# Two Charges and a Greasy Patch: Designing an Antibody Against a Bacterial Asparaginase

Some protein surfaces offer a binder one obvious kind of chemistry. This one offers several at once. The target site combines a greasy patch, an exposed tryptophan, a positive charge, a negative charge, and loops rich in proline and glycine that give side chains little to hold. A binder has to bury its oily groups without stranding any charge, and it has to do so with loops that keep their shape.

The target is asparaginase from bacteria, an enzyme that breaks down asparagine and is used as a leukemia drug. The sequence here may be one domain of it. The binder is an antibody Fv, a heavy and a light variable domain. Every structure and every outcome below is a model's prediction, and none has been measured in the laboratory.

Target sequence: MTLRLIATGGTFDKHYNELNGVLGFADSHLPAVIARARMTISVELEVLPLLDSLDMGDEDRARVLASCQASPEKAIVIVHGTDTMRETAGVLGAAPLGKTIVLTGAMIPYEIANSDALFNLGFACAAAQTLPAGVYVAMNGQVFSWDNVTKNRAAGVFQPL

Starting design: VH: QVQLVQSGAEVKKPGSSVKVSCKASGGSISKHAISWVRQAPGQGLEWMGRINQDFGILNYAQKFQGRVTITADKSTSTAYMELSSLRSEDTAVYYCARYNPALLGGGNALTYWGQGTLVTVSS VL: DIQMTQSPSSVSASVGDRVTITCRASQGITDQLAWYQQTPGKAPKLLIYAANKLLSGVPSRFSGSGSGTDFTLTISSLQPEDFATYYCQQYYALPTTFGPGTKVDIK

In silico complex, binder last:
Amino acid sequence: MTLRLIATGGTFDKHYNELNGVLGFADSHLPAVIARARMTISVELEVLPLLDSLDMGDEDRARVLASCQASPEKAIVIVHGTDTMRETAGVLGAAPLGKTIVLTGAMIPYEIANSDALFNLGFACAAAQTLPAGVYVAMNGQVFSWDNVTKNRAAGVFQPL
Amino acid sequence: QVQLVQSGAEVKKPGSSVKVSCKASGGSISKHAISWVRQAPGQGLEWMGRINQDFGILNYAQKFQGRVTITADKSTSTAYMELSSLRSEDTAVYYCARYNPALLGGGNALTYWGQGTLVTVSS
Amino acid sequence: DIQMTQSPSSVSASVGDRVTITCRASQGITDQLAWYQQTPGKAPKLLIYAANKLLSGVPSRFSGSGSGTDFTLTISSLQPEDFATYYCQQYYALPTTFGPGTKVDIK
Repeated sequence: MTLRLIATGGTFDKHYNELNGVLGFADSHLPAVIARARMTISVELEVLPLLDSLDMGDEDRARVLASCQASPEKAIVIVHGTDTMRETAGVLGAAPLGKTIVLTGAMIPYEIANSDALFNLGFACAAAQTLPAGVYVAMNGQVFSWDNVTKNRAAGVFQPL
Repeated sequence: QVQLVQSGAEVKKPGSSVKVSCKASGGSISKHAISWVRQAPGQGLEWMGRINQDFGILNYAQKFQGRVTITADKSTSTAYMELSSLRSEDTAVYYCARYNPALLGGGNALTYWGQGTLVTVSS
Repeated sequence: DIQMTQSPSSVSASVGDRVTITCRASQGITDQLAWYQQTPGKAPKLLIYAANKLLSGVPSRFSGSGSGTDFTLTISSLQPEDFATYYCQQYYALPTTFGPGTKVDIK
């Protein structure tokens, strides 16, 4: 079984820039994450333009859909910014893809100590291997159907609609 | 508990239109897809279309394209299905139905059903 | 559109019998198949989704199996209340489509 892992950005993939004190994008963390996690399942990594999810437009979400459509893998995990993860999940959920697609992300960048990134990714990978065909969000130790999820911004967690 | 309550039975003449309502209680009409399914006497089930108002999703089965209009009114928690240019073969029980999104992998499997609305088309 | 067929169209069986109903899709639908029970004069009732997942409250004598194009519903020990028509449904693609039904009569 081969898992496709698609990076789209979000806080998960941000780097701290010590020269200006901000978080931004460079290369994806996912190659390092795969090595650190000692993943033994075959992984096909696809890196799309890395964006904050608030900066994603219709064309960016269509690119994610096209990658899922073109994928030979039946199990797909998408690393995505949390703020508009629901919108991308909606685009995928409306399409009959016949694959198990799980969106996840992080509230704290992977490279920061005590990040939720590795936990959420591991949880999403397990969900992608075990759930029926469909589109899901996996965050905070819970799985949601694509159309029954929202981010509670005050609490920083995902919850049912 | 999600409950779907439909409008009452109707008798219509050929060429006219019918509009069936489906009121949701215990849940939102707009957050999740509402489907319409019909069943002619002694026949099987036939999906007509669906609406998910919050996601801007509206789908019709091609057989009904051009004759069916599915809408929802969030303020009254009610969905509507209107079928125009009625013919005798449109005589059927019309159901509204909704899936349960808590069933992971349940997709468009339909958990909650209205009681059905008999529409009889005769001259 | 994906055509769904069912076999048999009807069956007569005694209380306690094992009943097996098959459903075939005209193309692969993965596990995106549901089973419904309908008694006369009532709305359909969902029994099984994702080919083999039993809805809460459905008796354990009902089970589903299959993937791809060929699916089965099994009633391990038929009860008097199981007199009904059973439908399969694919929800892999729109339009979602139903099988023609299998009528189960109790002898």

Residue numbers simply count along each chain as shown, so they will not match standard antibody numbering. On the target, the greasy patch includes L131, Y136, V143 and F144, the tryptophan is W146, and the charges are R86 and D147. In the starting model, the heavy chain covers most of these, while the light chain rests on the loops around G98, P132 and A133.

## 1. Heavy F55L with heavy Y99F

Heavy F55, in CDR-H2, packs against the target's R86, G90, W146 and D147. Heavy Y99, in CDR-H3, packs on D147 and hydrogen bonds to it. One replacement swaps an aromatic ring for a smaller branched chain, and the other removes a hydroxyl.

Binding was evaluated for F55L with Y99F, a pair predicted to hurt binding badly. The parent sequence stays as it was. The model finds no trustworthy placement for either new side chain. A likely reason is that the pair gives up both a flat ring and a polar group, though the design cannot say which loss matters more.

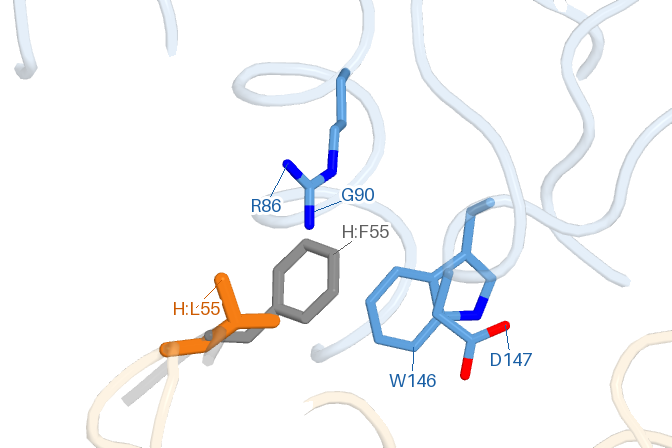
Heavy F55L beside target residues R86, G90, W146 and D147, with the old side chain in gray, the new one in orange and the target's residues in blue. The close-ups each come from a single predicted structure, whose polar contacts are dashed; the description keeps to bonds found in a majority of the models.

## 2. Heavy L104I with light Y92E

Heavy L104, in CDR-H3, sits in the greasy patch, touching the target's L131, Y136, V143, F144 and S145. Light Y92, in CDR-L3, packs on G98. Isoleucine is as oily as leucine but branches closer to the backbone, while glutamate brings a negative charge in place of a ring.

The affinity of the L104I and Y92E variant probably sinks far below that of the parent sequence, which is kept. Neither new residue settles into a pose the model trusts. The glutamate may simply lack the aromatic surface that lay against G98, but the share owed to L104I is unknown.

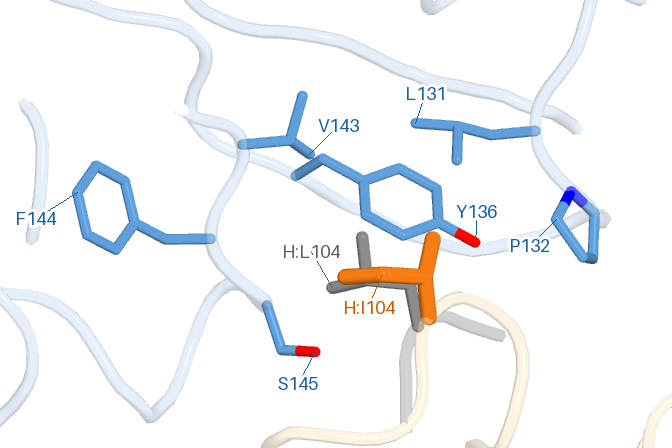
Heavy L104I beside target residues L131, P132, Y136, V143, F144 and S145.

## 3. Heavy R50G with heavy Y99F

Heavy R50, in CDR-H2, makes only marginal contact with the target's A94. Glycine removes its side chain altogether. Y99F, also present here, takes away the hydroxyl of the tyrosine that packs on and hydrogen bonds to D147.

Computed R50G with Y99F vs. the parent sequence; the predicted outcome is strongly negative for binding. The parent sequence is unchanged. Both new residues lack a reliable modeled position. Phenylalanine has no polar group to offer the charged D147, which may contribute, but the effect of R50G cannot be separated from it.

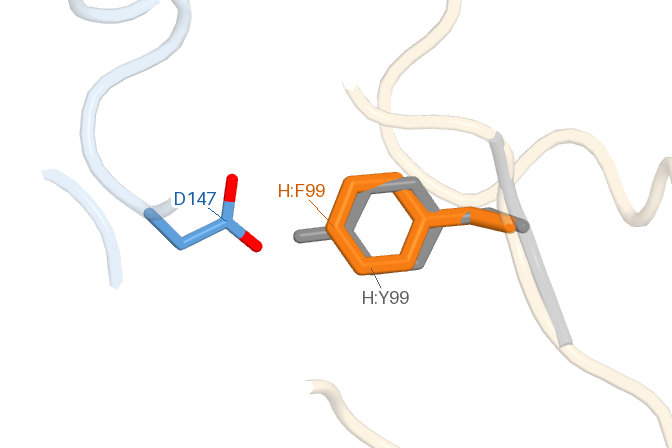
Heavy Y99F beside target residue D147.

## 4. Heavy F55L with light D31E

F55L trades the ring that packs on R86, G90, W146 and D147 for leucine. Light D31, in CDR-L1, packs on the target's P132, and glutamate keeps its charge while adding length.

Binding was evaluated for F55L with D31E, which together are predicted to hurt binding severely. The parent sequence carries on. The model cannot place either new side chain with confidence. Losing aromatic surface at position 55 is a plausible cause, and the longer acid on the light chain is another.

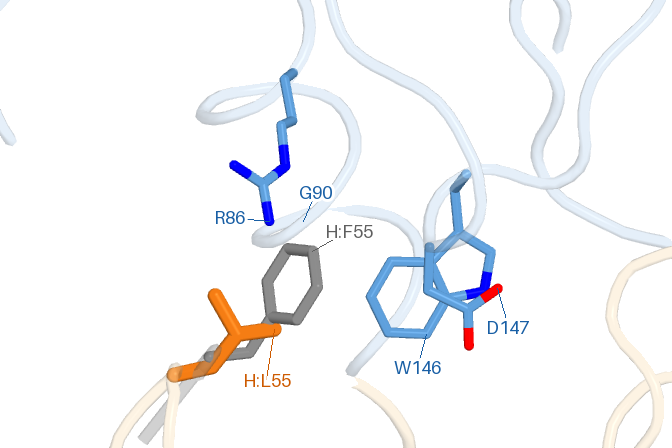
Heavy F55L beside target residues R86, G90, W146 and D147.

## 5. Heavy D54E

Heavy D54 is the neighbor of F55 in CDR-H2. It has no steady contact with the target. The replacement keeps the negative charge and lengthens the side chain by one carbon.

The D54E variant's affinity probably rises above that of the parent sequence, so E54 is carried forward. In the new model, E54 forms a salt bridge with the target's R86 and also packs on L161. The extra length likely lets the same charge reach a partner that aspartate did not.

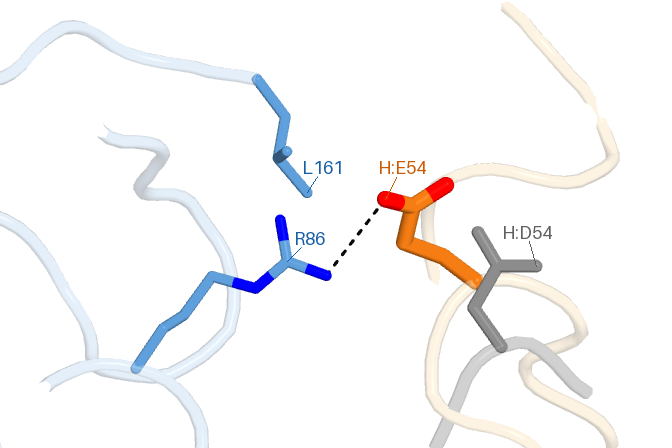
Heavy D54E beside target residues R86 and L161.

## 6. Heavy E54D with heavy P101S

E54D undoes the previous replacement, at the residue that pairs with R86 and packs on L161. Heavy P101, in CDR-H3, packs on the target's N148, and serine there is smaller, polar and less rigid.

Computed E54D with P101S vs. the parent sequence; the predicted outcome is heavily negative for binding. E54 and P101 both stay. D54 has no steady target contact, while S101 makes a backbone hydrogen bond to S145. The lost salt bridge probably costs something, but the design does not show how much of the drop belongs to P101S.

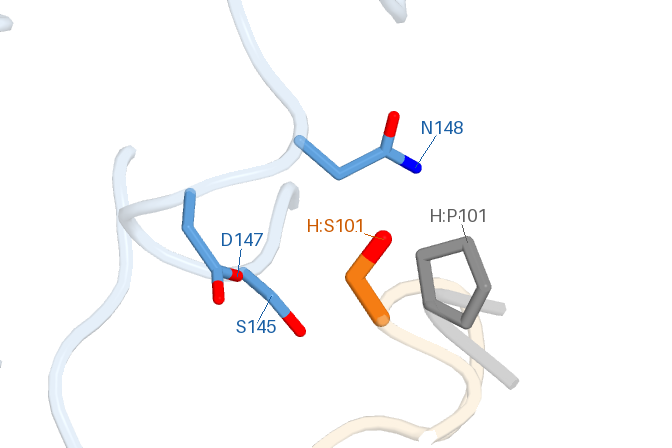
Heavy P101S beside target residues S145, D147 and N148.

## 7. Heavy G107N

Heavy G107 lies in the glycine-rich stretch of CDR-H3 and has no steady contact with the target. Asparagine adds a polar side chain where there was none, and it usually leaves the backbone less freedom.

Binding was evaluated for G107N, which is predicted to hurt binding badly. The parent sequence keeps its glycine. The model gives N107 no dependable position, so the contacts do not explain the result. The new side chain may disturb the shape of the loop.

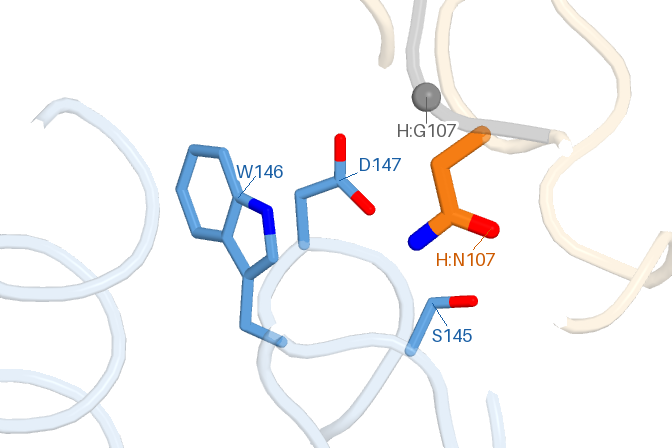
Heavy G107N beside target residues S145, W146 and D147.

## 8. Heavy Y99R with heavy N100D

Heavy Y99 packs on the target's D147 and hydrogen bonds to it. Its neighbor N100 has no steady target contact. The pair puts a positive charge at 99 and a negative one at 100.

The affinity of the Y99R and N100D variant probably rises above that of the parent sequence, and both replacements are carried forward. R99 now forms a salt bridge with D147, while D100 still has no steady contact with the target. Opposite charges meeting at D147 are the likeliest source of the gain, although N100D was never tested apart.

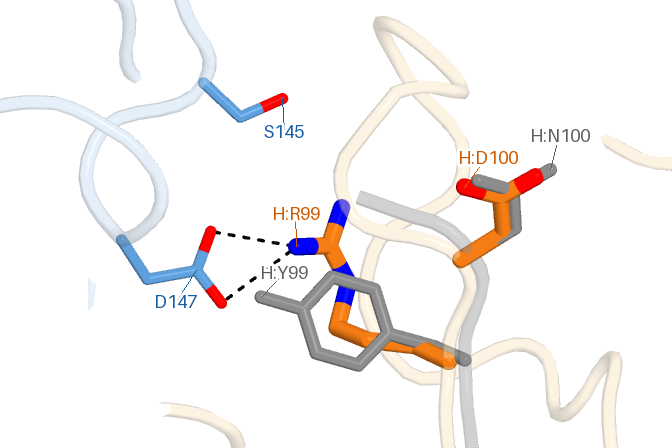
Heavy Y99R and N100D beside target residues S145 and D147.

## 9. Heavy F55Y with light A93G

F55Y keeps the ring that packs on R86, G90, W146 and D147 but adds a hydroxyl. Light A93, in CDR-L3, makes slight contact with the target's P96, and glycine removes its methyl group.

Computed F55Y with A93G vs. the parent sequence; the predicted outcome is strongly negative for binding. Neither replacement is kept. Both new residues are left without a convincing pose. The added hydroxyl may fit poorly where the plain ring packed, but A93G could share the blame.

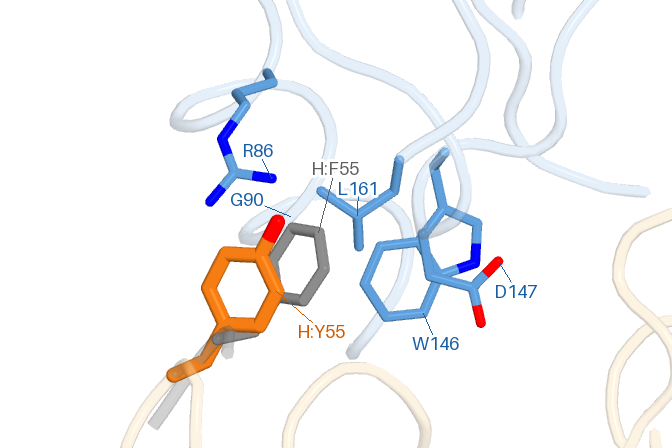
Heavy F55Y beside target residues R86, G90, W146, D147 and L161.

## 10. Heavy T111D

Heavy T111 is near the end of CDR-H3 and has no steady contact with the target. Aspartate is similar in size but brings a negative charge.

Binding was evaluated for T111D, which is predicted to hurt binding greatly. The parent sequence retains T111. D111 has no steady target contact either, so the interface offers no explanation. The charge may instead upset the antibody's own packing.

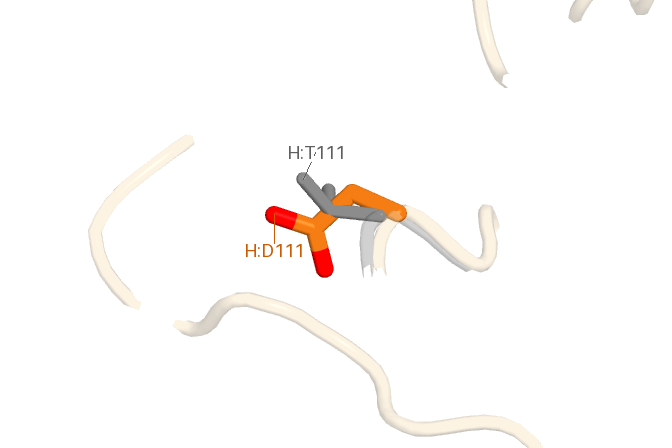
Heavy T111D, with no target residue close enough to be drawn.

## 11. Heavy R99F with light D31N

R99F replaces the arginine that forms a salt bridge with the target's D147 with an uncharged ring. Light D31N keeps nearly the same size at the residue packing on P132 but removes its charge.

The affinity of the R99F and D31N variant probably sinks far below that of the parent sequence, which remains in place. The model commits to no position for F99 or N31. An uncharged ring cannot replace the salt bridge to D147, a likely part of the loss, with the contribution of D31N unresolved.

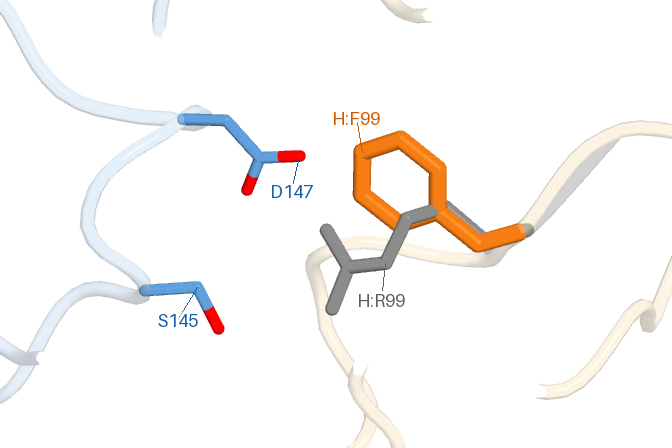
Heavy R99F beside target residues S145 and D147.

## 12. Heavy P101S with light D31Y

Heavy P101 packs on the target's N148 and makes a backbone hydrogen bond to S145. Serine could in principle make the same backbone bond. Light D31, which packs on P132, becomes a much larger aromatic residue.

Computed P101S with D31Y vs. the parent sequence; the predicted outcome is sharply negative for binding. P101 and D31 are retained. Neither S101 nor Y31 has a pose worth trusting. Serine holds a loop less stiffly than proline, which may matter here, but the bulky tyrosine is an equally reasonable suspect.

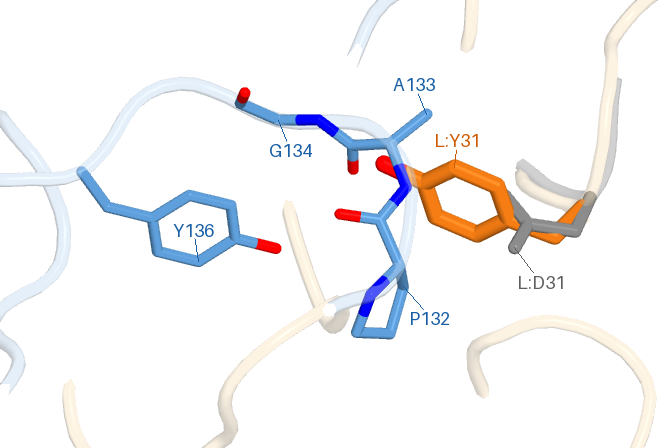
Light D31Y beside target residues P132, A133, G134 and Y136.

## 13. Heavy G107N with light Q32M

G107N was tested alone in design 7, when the parent sequence still had Y99 and N100. Here it meets R99 and D100, and G107 still has no steady target contact. It is joined by a replacement at light Q32, in CDR-L1, which packs on the target's A133. Methionine is about as long as glutamine but oily.

Binding was evaluated for G107N with Q32M, which together are predicted to help binding. Both are carried forward. N107 now packs on W146, and M32 keeps the contact with A133. Nearby, H32 gains contact with L161 and R99 packs on D147, while the backbone hydrogen bond of P101 moves from S145 to N148 and L104 lets go of S145. An oily side chain suits A133, but the gain belongs to the pair, in its new background.

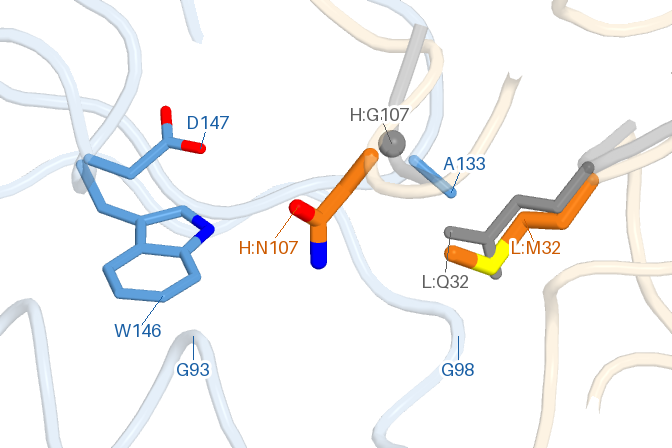
Light Q32M and heavy G107N beside target residues G93, G98, A133, W146 and D147.

## 14. Heavy R50K with light M32L

Heavy R50 makes only marginal contact with the target's A94, and lysine keeps its positive charge. Light M32 packs on A133, and leucine stays oily but is shorter and branched.

The affinity of the R50K and M32L variant probably sinks far below that of the parent sequence, so R50 and M32 remain. The model is unsure where both new side chains go. Leucine may fit A133 less well than the longer methionine, but the contacts do not settle which replacement does the harm.

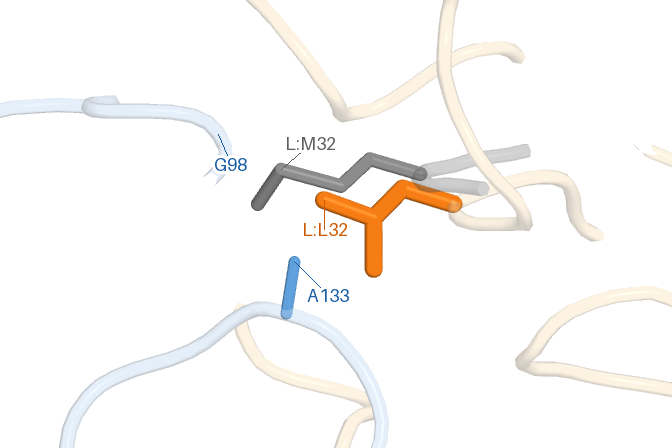
Light M32L beside target residues G98 and A133.

## 15. Heavy F55Y with heavy L104I

F55Y adds a hydroxyl to the ring packed on R86, G90, W146 and D147. L104I changes the shape of the side chain packed among L131, Y136, V143 and F144.

Computed F55Y with L104I vs. the parent sequence; the predicted outcome is very negative for binding. F55 and L104 stay. Neither new residue gets a firm position. Both replacements alter closely packed side chains, so a poorer fit is the likely reason, with no way to divide it between them.

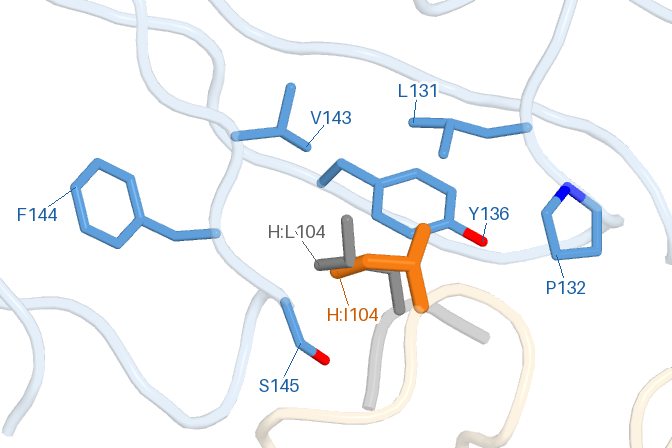
Heavy L104I beside target residues L131, P132, Y136, V143, F144 and S145.

## 16. Heavy N107I

Heavy N107 packs on the target's W146. Isoleucine exchanges its polar amide for an oily, branched side chain.

Binding was evaluated for N107I, which is predicted to hurt binding badly. The parent sequence keeps N107. I107 still packs on W146, but light D31 loses its side-chain hydrogen bond to the backbone of A133. Touching the tryptophan is evidently not enough in the model, and the contacts do not show how the two changes are linked.

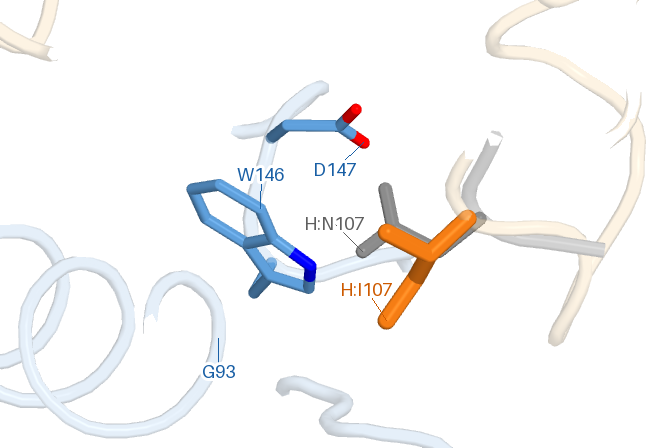
Heavy N107I beside target residues G93, W146 and D147.

## What this target wants from a binder

The overall best is the design from trial 13, which carries heavy D54E, Y99R, N100D and G107N with light Q32M. It is predicted to bind far better than the starting design.

Final design: VH: QVQLVQSGAEVKKPGSSVKVSCKASGGSISKHAISWVRQAPGQGLEWMGRINQEFGILNYAQKFQGRVTITADKSTSTAYMELSSLRSEDTAVYYCARRDPALLGGNNALTYWGQGTLVTVSS VL: DIQMTQSPSSVSASVGDRVTITCRASQGITDMLAWYQQTPGKAPKLLIYAANKLLSGVPSRFSGSGSGTDFTLTISSLQPEDFATYYCQQYYALPTTFGPGTKVDIK

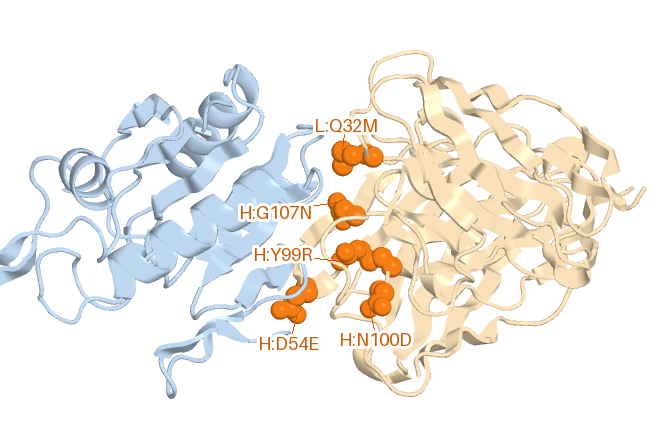
The whole final complex, with the target in pale blue, the binder in pale orange, and the side chains that differ from the start as orange spheres.

The predictions favor answering each target charge with its opposite. At heavy 54, glutamate is the clearest case: it improved the design alone, reaching R86 where aspartate did not. At heavy 99, arginine suits D147, and phenylalanine appeared only in losing designs, always with a partner.

They also favor leaving the oily contacts alone. Heavy F55 packs around W146, and neither leucine nor tyrosine did well there. Heavy L104 fills the greasy patch, and isoleucine failed in both of its designs. All of these came in pairs, so the evidence is consistent rather than isolated. Proline at heavy 101 has similar support over serine.

Loop positions call for caution. Asparagine at heavy 107 failed alone in one background and was part of a gain in another, while isoleucine failed alone even though it touched W146. Aspartate at heavy 111 was costly with no target contact at all.

On the light chain, the models favor an oily, unbranched methionine at 32 against A133, and aspartate at 31 near P132 over glutamate, asparagine or tyrosine. Both preferences rest on paired replacements and need single tests. In short, the predictions favor a binder that matches R86 and D147 with opposite charges, keeps its snug oily contacts, and treats CDR-H3 as a shape to protect.